Interviewer: The target is the bacterial L factor.

Target sequence: MLKNALATLAQAQEESLGDNKPADDLLNLEGLDRDMAFKLAARGVCTLEDLADQGIDDLADIEGLTDEKAGELIMAARNICWFGDEA

Starting nanobody, numbered sequentially like the target: QVQLVESGGGLVQPGGSLRLSCAASGSTGFIYTMGWYRQAPGEQRESVASMYSNGNTEYADSVKGRFTISRDNAKNTVALQMNSLKPEDTAVYYCHALVLLRRGTEDYWGQGTQVTVSS

Designer: All structures here are computed, and each change in binding reflects how a model judges the predicted interface, with nothing measured.

Interviewer: The first mutant makes F30→Y, Y32→F and T33→E in the binder's CDR1 loop. F30 rests against target I56 and D67, Y32 lies on target G71 and M75, and T33 has no consistent contact. What happens?

Designer: It ranks lower than the start, and its position on the target is uncertain. The new glutamate might be unwelcome near this acidic surface, but the mutations cannot be judged separately.

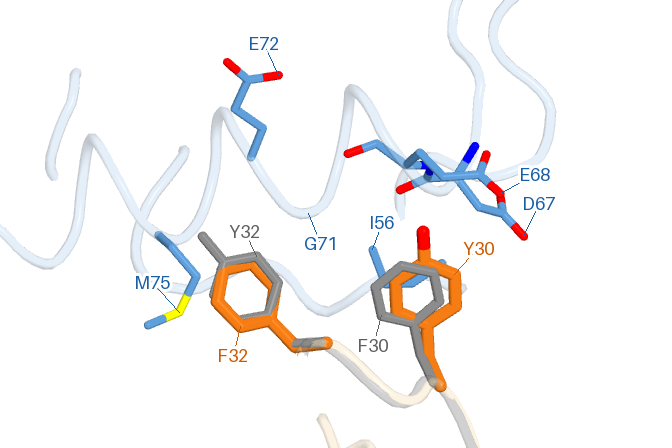
F30→Y and Y32→F overlaid on the earlier pose near target I56, D67, G71 and M75, with old side chains gray, new ones orange and target residues blue. In every panel, a dashed line is a polar contact in that particular model; the description keeps to bonds found in a majority of the models.

Interviewer: What about Y32→V, S53→M in CDR2 and L101→H in CDR3? Besides the contacts of Y32, S53 grazes target E68, and L101 hydrogen-bonds through its backbone to target R78.

Designer: This is a poorer predicted binder, with no reliable placement. Valine may cover target G71 and M75 less well than a ring, though either other mutation could be responsible.

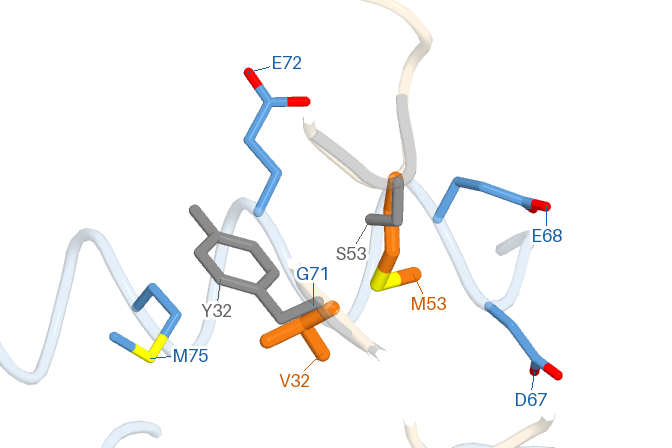
Y32→V and S53→M overlaid on the earlier pose near target E68, G71 and M75.

Interviewer: In CDR3, R103 lies against target D53 and forms a salt bridge with it. How does R103→K fare?

Designer: Predicted affinity decreases, and the binding arrangement becomes doubtful. Lysine keeps the charge, so the longer reach or flat, hydrogen-bonding tip of arginine probably matters.

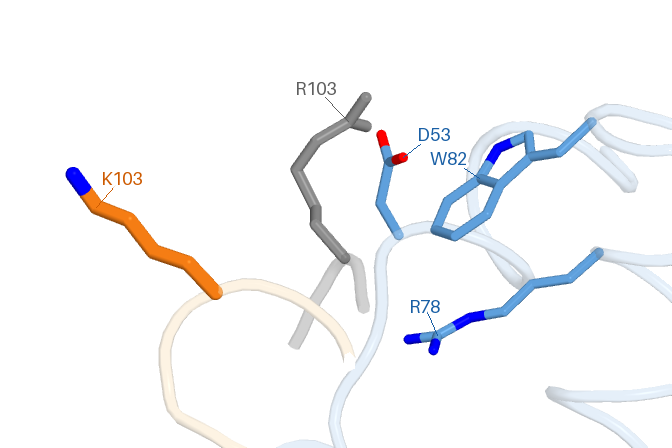
R103→K overlaid on the earlier pose near target D53, R78 and W82.

Interviewer: Its neighbor G104 makes a backbone hydrogen bond to target R78. What does G104→A do?

Designer: It ranks far higher and becomes the best design so far. The backbone bond stays, and binder T105 gains a hydrogen bond to the same arginine. Alanine allows fewer conformations than glycine, so it may hold the loop in a shape that suits target R78.

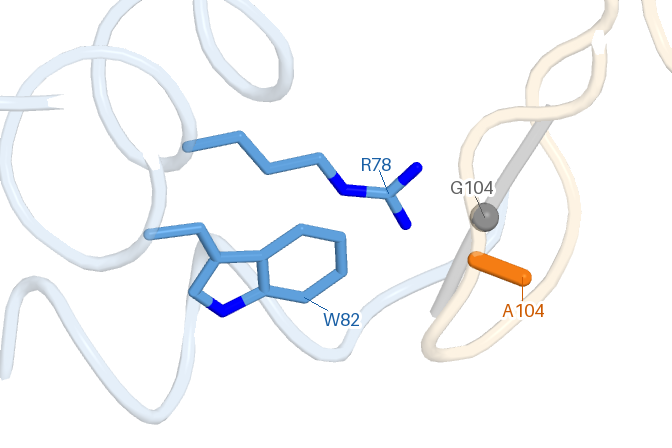
G104→A beside target R78 and W82.

Interviewer: With A104 in place, consider F30→H and Y32→F, changing the rings on target I56 and D67 and on target G71 and M75.

Designer: The pair is predicted to be very damaging, and no dependable complex emerges. Histidine is smaller and more polar than phenylalanine and may suit target I56 poorly, but this mutant does not isolate it.

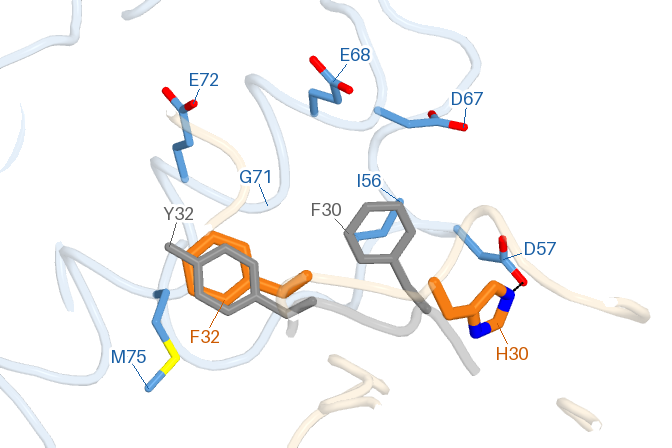
F30→H and Y32→F near target I56, D67, G71 and M75.

Interviewer: And F30→Y alone, at that same contact with target I56 and D67?

Designer: It is predicted to be tolerated, ranking about level, so the best design so far keeps F30. Tyrosine touches the same residues. The ring seems to do the work, with the hydroxyl adding little.

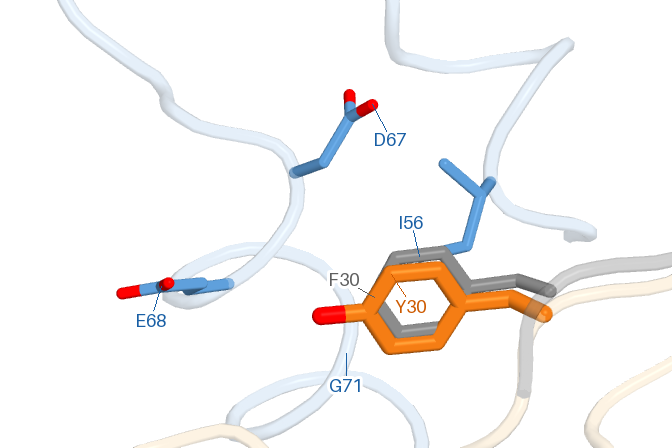
F30→Y beside target I56 and D67.

Interviewer: Suppose Y32→A comes with S53→T. The tyrosine covers target G71 and M75, while the serine only brushes target E68.

Designer: That ranks much lower, without a trustworthy pose. A helical glycine leaves a shallow patch that a ring can lie across, and alanine would probably leave it exposed. Threonine may contribute too.

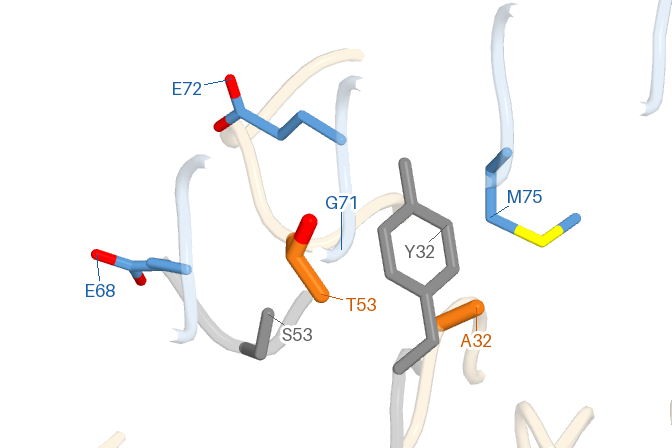
Y32→A and S53→T near target E68, G71 and M75.

Interviewer: L100, in CDR3, also sits against target G71. What comes of L100→V?

Designer: The mutation is computed to be unfavorable. Valine touches target I74 and M75 but loses G71. It is still hydrophobic, so I infer that its shorter, branched shape fits the site less well.

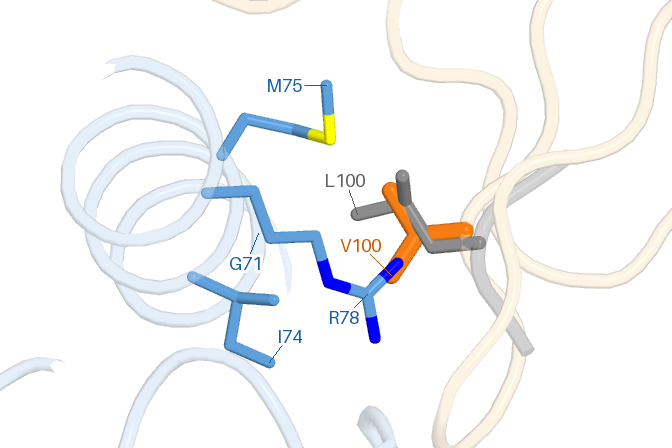
L100→V among target G71, I74, M75 and R78.

Interviewer: Take F30→H with T105→I. F30 contacts target I56 and D67, and T105 hydrogen-bonds to target R78.

Designer: Predicted affinity decreases sharply, and the model cannot place the binder with confidence. Isoleucine has no hydroxyl to offer the arginine, and histidine again makes the ring more polar. Either could account for the drop.

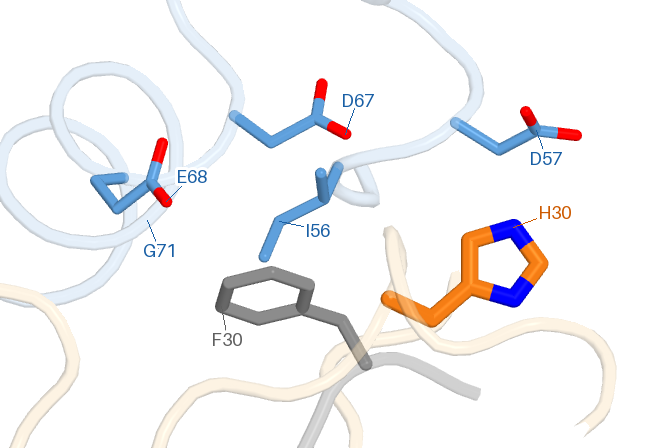
F30→H near target I56 and D67.

Interviewer: Now F30→Y and Y32→F, on target I56 and D67 and on target G71 and M75, come with Y52→K. That CDR2 tyrosine has no steady partner on the target.

Designer: This is a better predicted binder, and all three mutations enter the best design so far. Y30 keeps the old contacts, F32 keeps its own and also reaches target E72, and K52 has no lasting contact. Since F30→Y alone is neutral, the gain may come from the fit of F32, from lysine's long-range attraction to an acidic target, or from the combination.

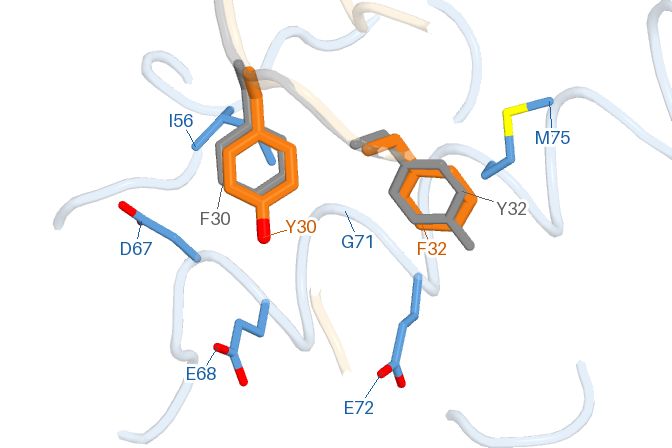
F30→Y and Y32→F near target I56, D67, G71, E72 and M75.

Interviewer: How about N54→W and R102→K? N54, in CDR2, touches and hydrogen-bonds to target E72, while R102, in CDR3, forms a salt bridge with target D58.

Designer: The mutant ranks lower. K102 lies against target D58 and preserves the salt bridge. W54 rests on target E68 and E72 but loses the hydrogen bond. That loss is a plausible cause, although lysine may also be an imperfect substitute.

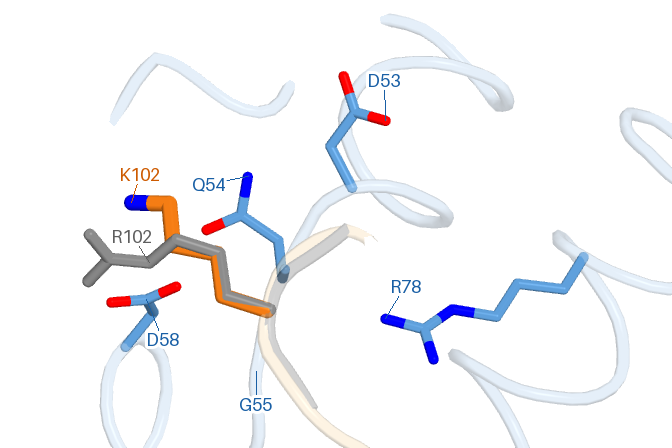
R102→K near target D53 and D58.

Interviewer: Another mutant combines N54→P, L100→F and L101→Y. The original residues supply the hydrogen bond to target E72, the contact with target G71 and a backbone bond to target R78.

Designer: It is computed to be highly unfavorable, and its pose is unresolved. Proline cannot donate a hydrogen bond, and the larger rings could crowd CDR3 against the target helix. Their separate effects are unknown.

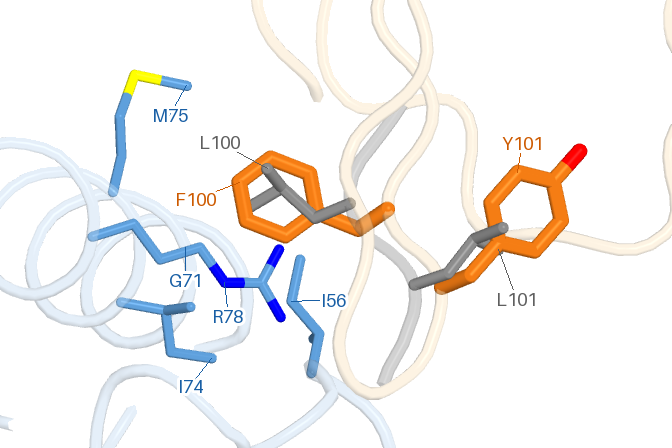
L100→F and L101→Y near target G71, I74, M75 and R78.

Interviewer: What of S53→N with T105→N? The serine hardly meets target E68, and the threonine now touches target M75 as well as bonding to R78.

Designer: Predicted affinity increases, and both are carried into the best design so far. N53 hydrogen-bonds to the backbone of target E68, while N105 retains the threonine's contacts. The longer reach of asparagine at binder position 53 is a plausible explanation, though neither mutation appears alone.

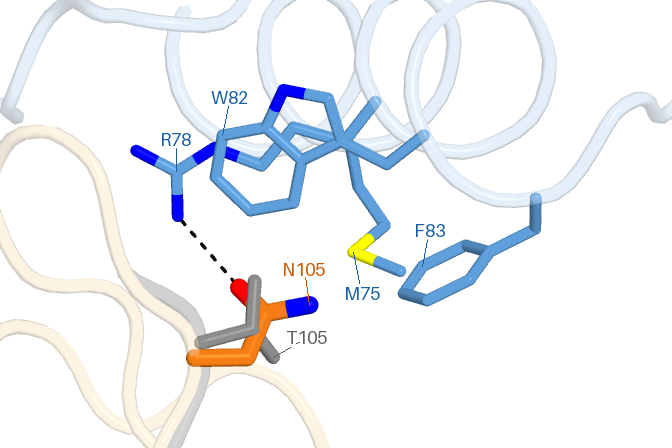
T105→N beside target M75 and R78.

Interviewer: From there, consider Y30→R and A104→F. Y30 lies on target I56 and D67, and the backbone of A104 bonds to target R78.

Designer: The result is a far poorer predicted binder. R30 leaves the ring's partners for a salt bridge with target D57, and F104 keeps the backbone bond. Binder L100 gains contact and a backbone hydrogen bond with target I56, while binder N53 now merely touches target E68, losing its bond. The interface seems to shift, and the new contacts apparently fail to compensate.

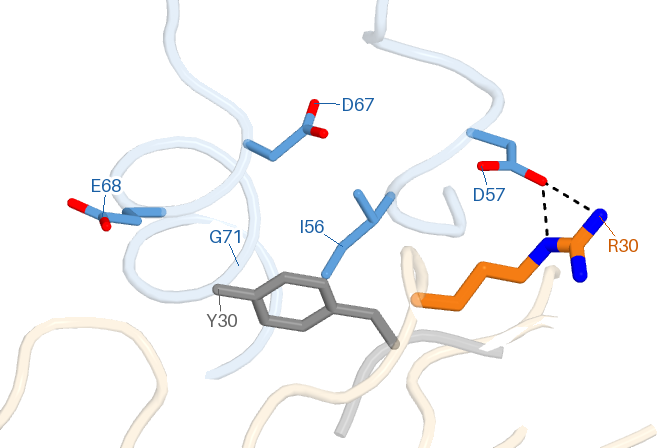
Y30→R near target I56, D57 and D67.

Interviewer: What if N53→Y and L100→Y replace the residues that bond to the backbone of target E68 and rest on target G71?

Designer: That ranks far lower, with no convincing placement. Both sites may be too tight for tyrosine. Each mutant with a ring at binder position 100 fares badly, though always alongside other mutations.

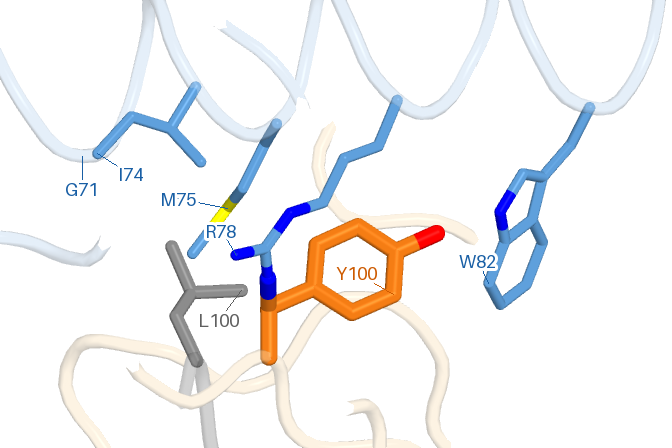
L100→Y near target G71, I74 and M75.

Interviewer: Consider Y30→W, A104→G and N105→T. Y30 meets target I56 and D67, A104 and N105 both bond to target R78, and N105 also touches target M75.

Designer: Together they are predicted to be severely damaging, and the pose is unreliable. Restoring glycine undoes a large earlier gain, so a looser loop is a likely contributor. The bulk of tryptophan and the return to threonine may add to it.

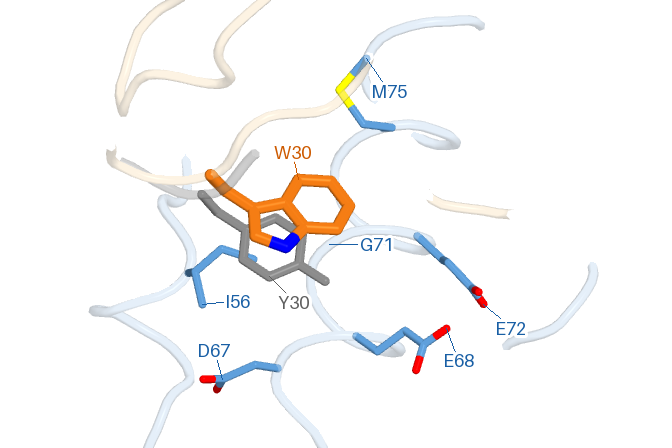
Y30→W near target I56, D67 and G71.

Interviewer: And Y30→R with N105→L, changing the ring on target I56 and D67 and the amide at target M75 and R78?

Designer: Predicted affinity decreases steeply, leaving the arrangement in doubt. Leucine is about the size of asparagine, but its side chain cannot hydrogen-bond, and arginine removes the aromatic ring. Both losses could matter.

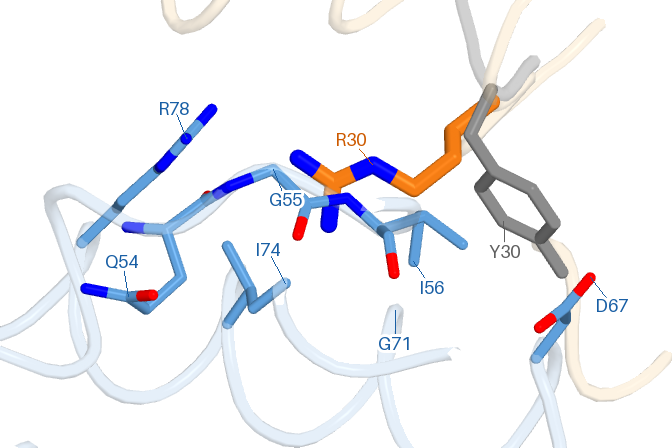
Y30→R overlaid on the earlier pose near target I56, D67 and G71.

Interviewer: How do F32→W, N54→T and R102→H fare? F32 currently covers target G71 and M75, N54 touches target E68 and E72 and bonds to the latter, and R102 pairs with target D58.

Designer: They rank much lower. W32 adds contact with target E72, while T54 stays against both glutamates without the hydrogen bond. H102 trades the salt bridge for hydrogen bonds to target D58 and the backbone of target D53. Elsewhere, binder Y30 reaches target D57, binder L100 bonds to the backbone of target I56, and binder N53 touches target E68 but no longer bonds to it. Losing the charge pair and CDR2 hydrogen bonds probably outweighs these additions.

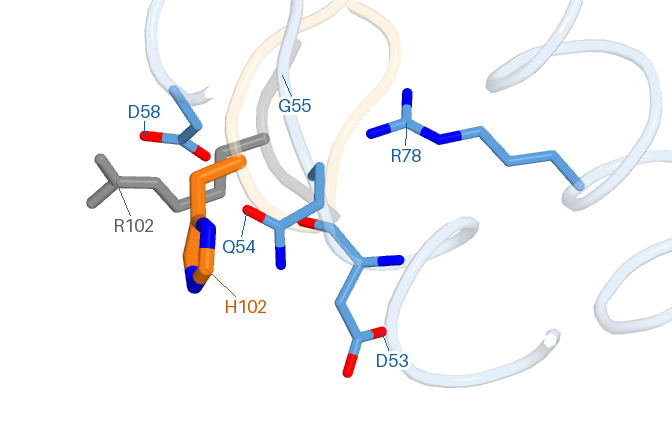
R102→H near target D53 and D58.

Interviewer: Which design is best overall?

Designer: The one carrying F30→Y, Y32→F, Y52→K, S53→N, G104→A and T105→N. It ranks far higher than the start, and its interface is predicted with confidence.

Its sequence is: QVQLVESGGGLVQPGGSLRLSCAASGSTGYIFTMGWYRQAPGEQRESVASMKNNGNTEYADSVKGRFTISRDNAKNTVALQMNSLKPEDTAVYYCHALVLLRRANEDYWGQGTQVTVSS

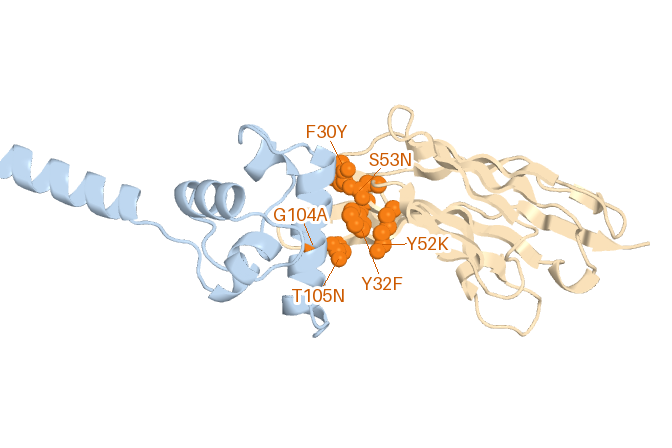
The final complex, with the target pale blue, the binder pale orange and side chains that differ from the start as orange spheres.

Interviewer: So what does this target want from a binder?

Designer: The predictions favor hydrophobic cover with polar contacts around it. On the binder, that means phenylalanine or tyrosine at 30 against target I56 and D67, a similar ring at 32 across target G71 and M75, and leucines at 98 and 100 on target M75 and G71, respectively.

Around these, they favor asparagines at binder 53 and 54, bonding to the backbone of target E68 and to target E72, and arginines at binder 102 and 103, facing target D58 and D53. Target R78 is held by the backbones of binder L101 and A104 and by a small polar residue at 105. Alanine in place of glycine at 104 is the clearest single predicted gain.

The predictions argue against glycine at binder 104, lysine at 103 and valine at 100. Less certainly, since these come only in combinations, they disfavor histidine or arginine at 30, small side chains at 32, rings at 100, hydrophobic residues at 105, and giving up the charge at 102 or the hydrogen bond at 54.